Biochemist: The target is a NusG-like N-terminal domain-containing protein from Flavobacteriaceae.

Its sequence: MENWYVLYTKPRYEKKVTTKLTELGIAAYCPMLTTKRQWSDRKKLVSTPLISSCIFIHSNENDRANVFQVHGAVRYLFWLGLPAIVKDAEIEAMKLWLQGEIIDAKVKKLQPGDQYDVKEGLFKGKEGIVQEVTKNKLQLILVELGMKITITRGVVNS

The starting 65-residue minibinder: GRLYYMSLRFLIAFMEEYYEPIEEFFEGNDDDDGDGEAAQAFFAEFEERMEEFYARLEAEEEEEE

Here is the predicted structure of the unmutated complex.
């Protein structure tokens, strides 16, 4: 059985570790936030890790330790004495959000209490109740899953 | 029973508030690869803060009944 685990990395090693792990055949994911640095009419794309010093590892228990052959892999995050596990569905939702699919769909028109149908990915066809909408944040309650999902869009630095 | 699962919302919120201590730890210990006694103590303390942060969020959610 494979799970998504959380791995601490040295600061600024998140993508480097992810790349090396992938080259070794280890399933690793480093969520990257692409933002536009705006000054007047100029735009520059900047990509940074969404979560500092953390990446995600999809592995079984027997193979988890293989990540430590890569420089910059520090240790797994523990939750209540056990390695923390993130649900597959949340990882997929984050991937869709970072591709802009969820954020770009009618975010400006949503009000708290609105229903929002997820249009792609593992959550496709799931109903969410909008709980909070701001310029850079959309909070959903996924009714069928009993989960709260807060989607924070990358901020264009001003 | 207690679930092993950690929500991404919780993880993102916690790391956004607490990433600077990690940067400061490694800045002062640049040659440390994270398996020494100091690193073990640091992450043990760090995870205690995580449990306290979780309890605070849980208390806030109870107000929504």
């Amino acid at each position: 059985m494979e799970n998504w685990y959380v791995l601490y990395t040295k600061p600024r090693y998140e993508k480097k570790v992810t790349t090396k792990l992938t080259e070794l055949g280890i399933a690793a994911y480093c969520p990257m936030l692409t933002t536009k640095r705006q000054w007047s009419d100029r735009k520059k794309l900047v990509s940074t890790p969404l979560i500092s010093s953390c990446i995600f590892i999809h592995s079984n228990e027997n193979d988890r330790a293989n990540v430590f052959q890569v420089h910059g892999a520090v240790r797994y995050l523990f939750w209540l004495g056990l390695p923390a596990i993130v649900k597959d569905a949340e990882i997929e939702a984050m991937k869709l959000w970072l591709q802009g699919e969820i954020i770009d769909a009618k975010v400006k028109k949503l009000q708290p209490g609105d229903q929002y149908d997820v249009k792609e990915g593992l959550f496709k066809g799931k109903e969410g109740i909008v709980q909070e909408v701001t310029k850079n944040k959309l909070q959903l309650i996924l009714v069928e899953l009993g989960m709260k999902i807060t989607i924070t869009r990358g901020v264009v630095n001003s | 029973g207690r679930l092993y699962y950690m929500s991404l919302r919780f993880l993102i919120a916690f790391m956004e508030e607490y990433y600077e201590p990690i940067e400061e730890f490694f800045e002062g210990n640049d040659d440390d690869d994270g398996d020494g006694e100091a690193a073990q103590a640091f992450f043990a303390e760090f995870e205690e803060r995580m449990e306290e942060f979780y309890a605070r969020l849980e208390a806030e959610e109870e107000e929504e009944e």

What is the site like?

Structural biologist: The binder's two helices cover target strands bearing V6, Y8, F56 and R75, bordered by a helix carrying E90 and M94 and a loop running from L77 to K87. None of these binders has been made or assayed; structures and binding effects alike are predictions.

Biochemist: The first round is L8F+D33V. Binder L8, in the first helix, nestles against target F56, V86, E90, I91 and M94, while loop residue D33 grazes A73 and V74. What's the pair likely to do to binding?

Structural biologist: Likely diminish it, so the starting design remains the parent, our best so far. F8 adds target I51, but binder L11 loses target V6. The ring may crowd its neighbour, though either mutation could be responsible.

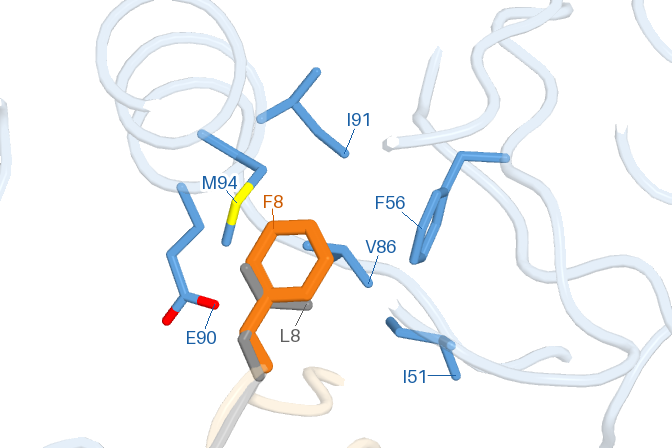
L8F beside target F56, V86, E90 and M94, with the old side chain gray, the new one orange and target residues blue. These views use one predicted model apiece and draw its polar contacts as dashes; the discussion ignores those that don't recur across predictions.

Biochemist: Neither binder R2, near the N-terminus, nor A13, in the first helix, has a stable target contact. Would R2P+A13Y outcompete the parent?

Structural biologist: Yes, it is predicted to, and it becomes the parent. Y13 reaches target M147, perhaps burying extra nonpolar surface. P2 stays clear of the target, but may contribute too.

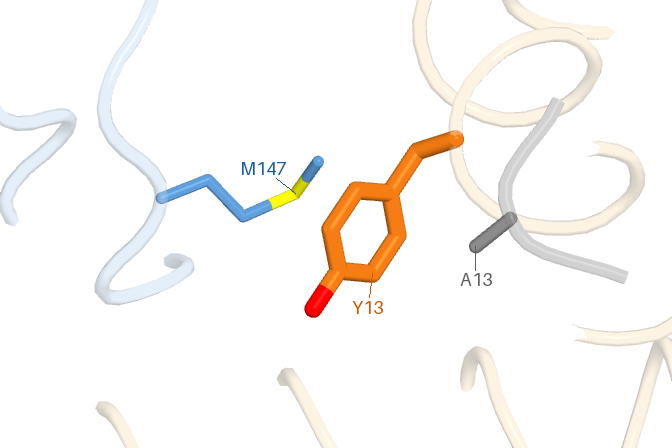
A13Y with target M147.

Biochemist: Binder E47, in the second helix, forms a salt bridge with target R75, hydrogen-bonds to Y8 and the F78 backbone, and lies against L77 and F78. Binder L8 occupies the patch around target F56. Does L8I+E47L do anything to binding at all?

Structural biologist: Yes, it greatly weakens predicted binding. I8 loses target F56, and L47 only skims F78 and W79. Leucine cannot replace a carboxylate's polar bonds, which probably matters, but both positions lose contacts.

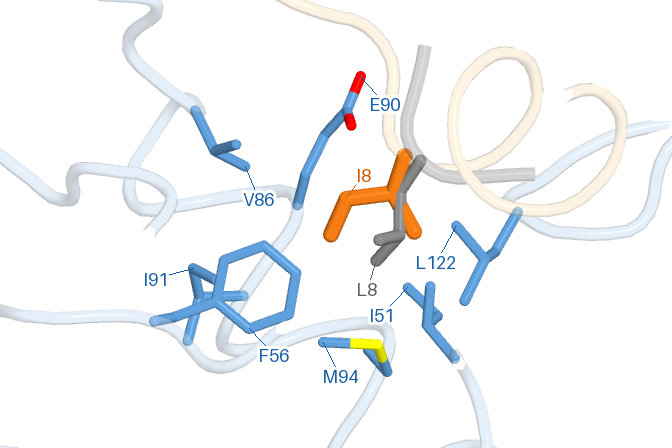
L8I among target F56, V86, E90, I91 and M94.

Biochemist: Suppose G34L goes into the loop between the binder's helices, where glycine brushes target V74. What happens to binding?

Structural biologist: Computed binding stays put, and so does the parent. L34 finds no lasting partner, so its nonpolar side chain presumably goes unused.

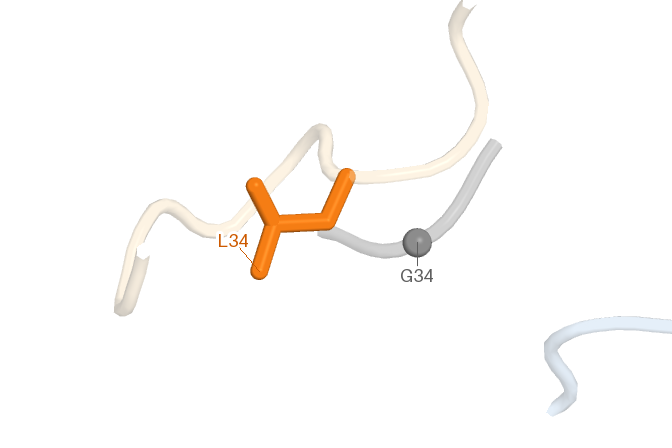
G34L, with no target residue near enough to draw.

Biochemist: I22, in the binder's first helix, rests on target Y8 and S53. Does I22A weaken the interaction?

Structural biologist: Yes, the modelled interaction weakens sharply. A22 keeps Y8 but loses S53, and the binder shifts, its M6 and M50 leaving target L77. Isoleucine's bulk seems to seat the whole binder, and new contacts elsewhere don't compensate.

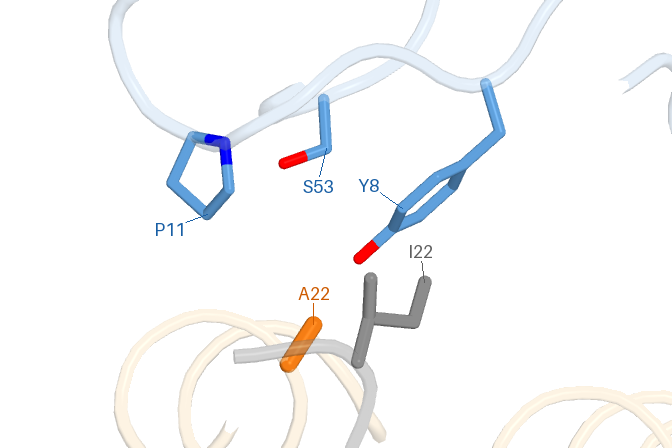
I22A with target Y8, P11 and S53.

Biochemist: Binder L11, in the first helix, meets target V6 and F56, while E47 bonds to target Y8, R75 and F78. Could L11F+E47K cost the binder some grip?

Structural biologist: Yes, the predicted grip loosens drastically, and no reliable bound arrangement emerges. Lysine might repel target R75, and phenylalanine might be too bulky, but I can't separate them.

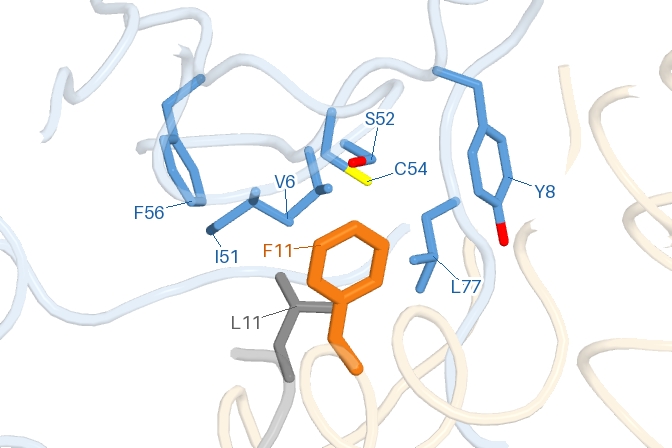
L11F overlaid on the parent's pose, near target V6, Y8, F56 and L77.

Biochemist: L11M+E47K+E64L changes those same contact residues, plus binder E64, which sits free of the target at the second helix's end. What's that likely to do?

Structural biologist: Likely diminish binding severely; again the prediction cannot place the binder with confidence. E47K is the shared suspect, although it never appears without a mutation at L11.

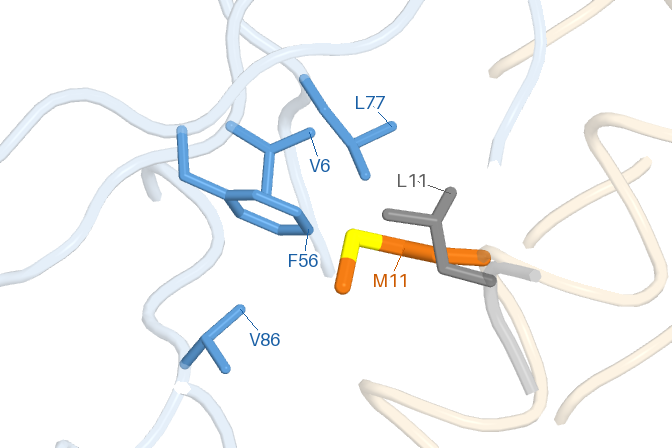
L11M with target V6, F56, L77 and V86.

Biochemist: E47D shortens the binder side chain that bonds to target Y8, R75 and F78. Would this variant outcompete the parent?

Structural biologist: Yes, the predictions suggest it would, making it the new parent. D47 keeps both hydrogen bonds and the packing against target L77 and F78, though the R75 salt bridge is absent here. A shorter acid may hold those bonds with less flexibility to lose; the contacts alone don't explain the gain.

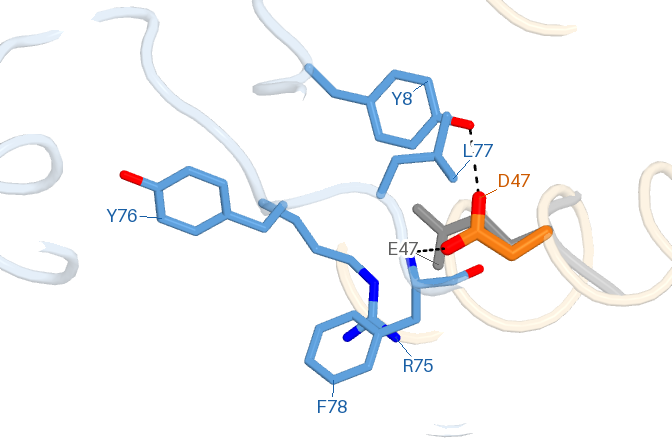
E47D among target Y8, R75, L77 and F78.

Biochemist: Binder L8 contacts target F56, V86, E90 and M94, and M50, in the second helix, lies on L77 and W79. Does L8E+M50L affect binding at all?

Structural biologist: Yes, expected binding is far weaker, with no trustworthy placement. Burying a negative charge in a greasy patch beside target E90 is probably costly, though M50L may add to the loss.

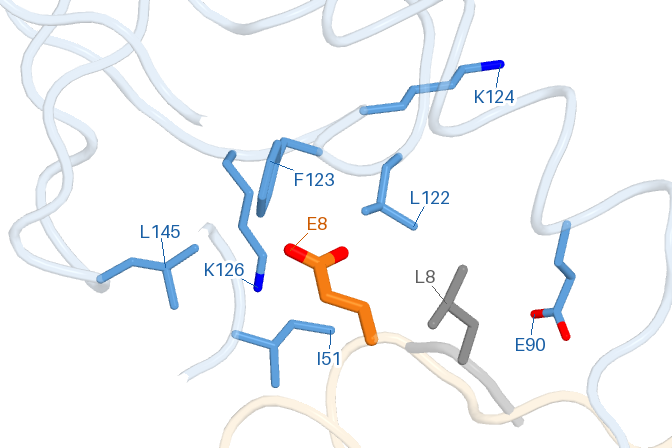
L8E overlaid on the parent's pose, with target I51, E90, L122 and F123.

Biochemist: Say A44G is introduced in the binder's second helix, where alanine just reaches target R75. What happens?

Structural biologist: Predicted binding holds steady, and the parent stays. G44 remains marginal. Binder Q40 and D47 gain polar bonds to R75, apparently without net benefit.

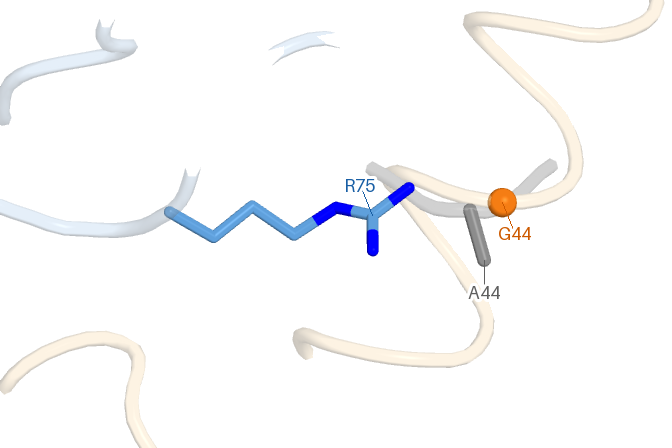
A44G beside target R75.

Biochemist: Binder Y19, in the first helix, leans on target S52. Does Y19D weaken the interaction?

Structural biologist: Yes, it weakens the computed interaction. That is despite a new hydrogen bond to S52 and salt bridges from binder E23 and D47 to target R12 and R75. Perhaps these polar bonds cannot repay the loss of surface covered by the ring.

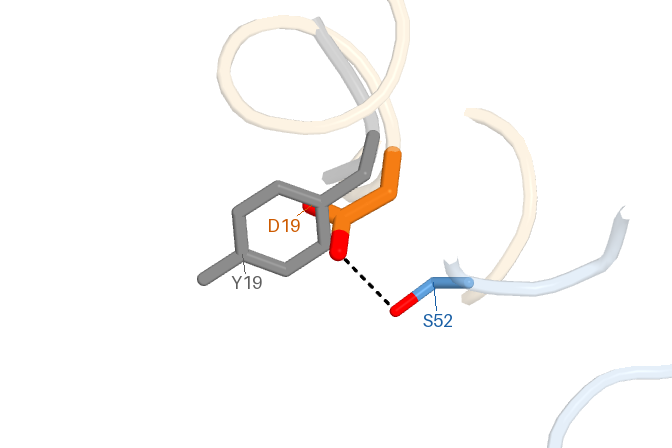
Y19D beside target S52.

Biochemist: M6, in the binder's opening loop, touches target L77, W79 and A84 and pairs backbones with I85. Could M6I cost some grip?

Structural biologist: No, the modelled grip stays as before, and the parent is retained. I6 preserves all those contacts, suggesting that another hydrophobic side chain of similar size serves equally well.

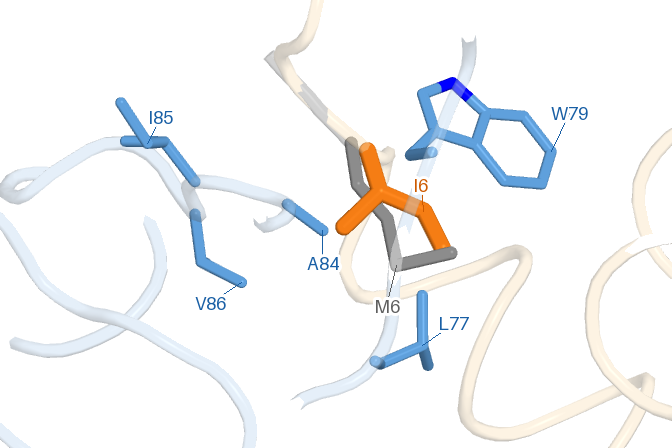
M6I with target L77, W79, A84 and I85.

Biochemist: In that same loop, L3 has no regular partner and S7 grazes target E90. What's L3A+S7P likely to do to binding?

Structural biologist: Likely nothing, by the prediction, so neither is kept. A3 stays free and P7 only brushes target W79 and E90. Both seem peripheral.

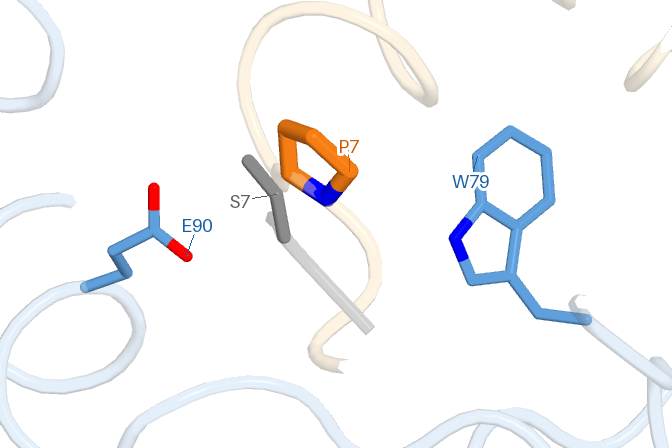
S7P with target W79 and E90.

Biochemist: Binder Y4, also in that loop, rests on target L82, and F26, in the first helix, covers K10 and P11. Would Y4W+F26L outcompete the parent?

Structural biologist: No, it is expected to lose by a wide margin. W4 moves to target L80, and L26 to P11 and V74. The binder shifts, and its F46 and D47 both lose target Y8. That disruption may explain the drop, whichever mutation causes it.

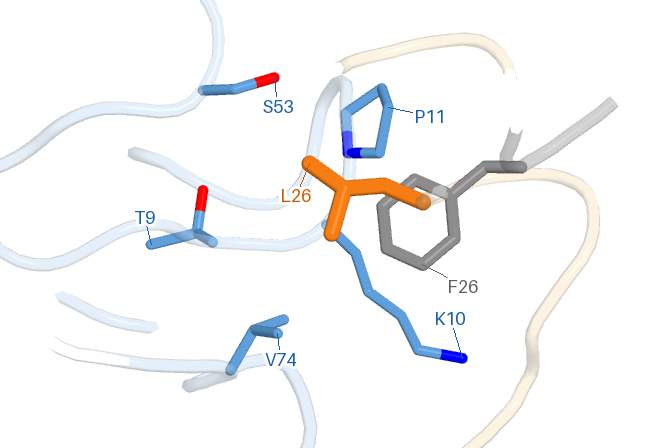
F26L among target K10, P11, S53 and V74.

Biochemist: Take binder Y4 again, on target L82. In the second helix, A39 skims target V74, while E51 contacts W79 and L80 and hydrogen-bonds to the L80 backbone. Does Y4G+A39G+E51A do anything to binding?

Structural biologist: Yes, it strengthens predicted binding, and all three carry forward. G4 pairs backbones with target I85, G39 loses contact, and A51 keeps W79. Backbone hydrogen bonds also appear between binder Y5 and target W79, and from binder D30 and D32 to target K10. Glycine may let the opening loop settle closer, but no single mutation can take the credit.

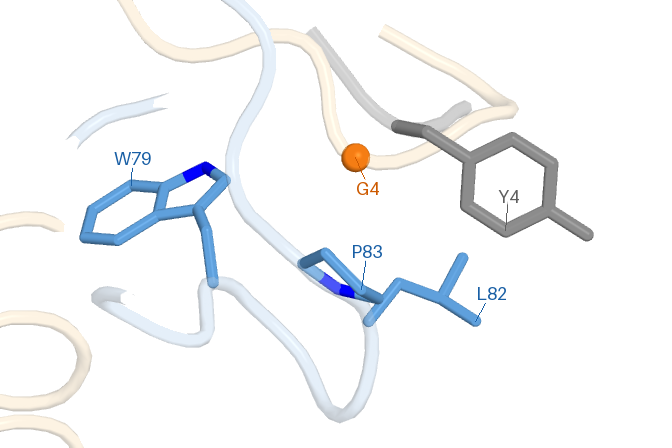
Y4G with target W79, L82 and P83.

Biochemist: Now binder M6 lies on target L77, W79 and A84, loop residue D30 has its backbone bond with K10, and A51 touches W79. If M6I+D30E+A51E goes in, what happens?

Structural biologist: Computed binding stays level, so the parent stands. I6 loses target L77 and E30 loses the K10 bond, while E51 regains L80 and binder D33 forms a salt bridge with K10. The changes may offset one another.

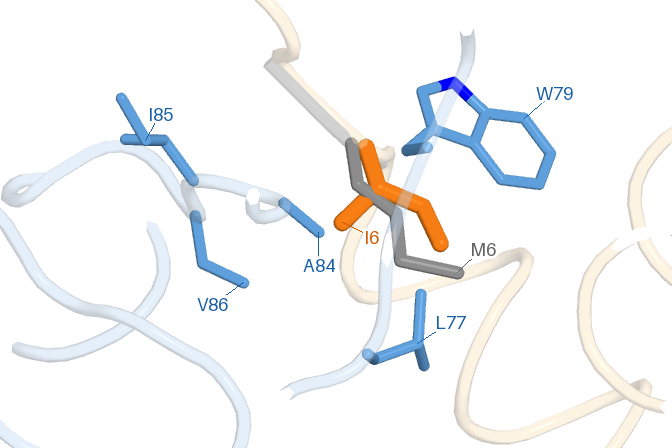
M6I near target L77, W79, A84 and I85.

Biochemist: In the binder's opening loop, L3 lightly touches target L82 and I85, while Y5 lies against I85 and K87 and has a backbone bond with W79. Does L3A+Y5V weaken the interaction?

Structural biologist: No, the predicted interaction is essentially unaffected, and the parent is unchanged. A3 just grazes target L82. V5 loses I85 but retains K87 and the backbone bond, so the ring appears dispensable.

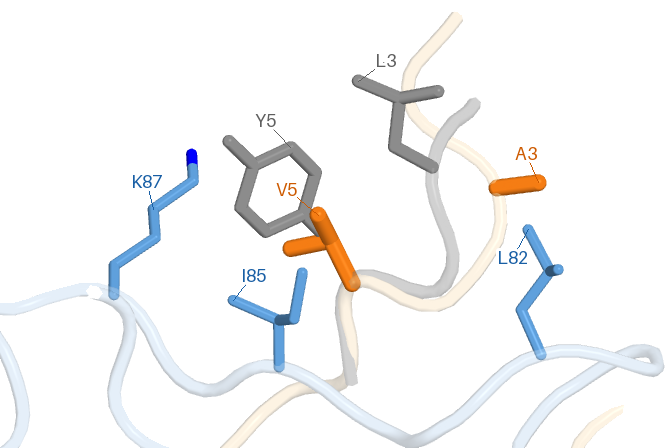
Y5V and L3A with target L82, I85 and K87.

Biochemist: Which design comes out best overall?

Structural biologist: The one carrying R2P+Y4G+A13Y+A39G+E47D+E51A. It is predicted to bind far better than the start, with a confidently modelled interface.

Its sequence: GPLGYMSLRFLIYFMEEYYEPIEEFFEGNDDDDGDGEAGQAFFAEFDERMAEFYARLEAEEEEEE

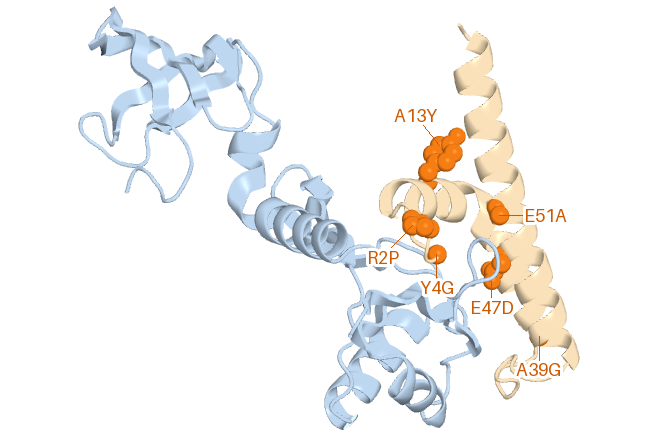
The final complex, with the target pale blue, the binder pale orange and side chains that differ from the start as orange spheres.

Biochemist: So what does this target want from a binder?

Structural biologist: The predictions favor a well-fitted hydrophobic face on the first helix: binder L8 and L11 around target F56, Y19 on S52, I22 on Y8 and S53, and F26 over K10 and P11. Single mutations support I22 and Y19; the evidence for the others comes from combinations.

On the second helix, they favor an acid at binder position 47, preferably aspartate, bonding to target Y8 and the F78 backbone beside R75. Binder F43 and F46 cover target Y8, while F10, M50 and Y54 surround target W79, though none is varied alone. The opening loop pairs backbones with target I85, accepts methionine or isoleucine at position 6, and may benefit from glycine at 4.

They disfavor cutting binder I22 down to alanine or swapping Y19 for aspartate. Less certainly, they argue against replacing L8, L11 or F26, or putting leucine or lysine at 47. Extra salt bridges do not appear to make up for lost packing.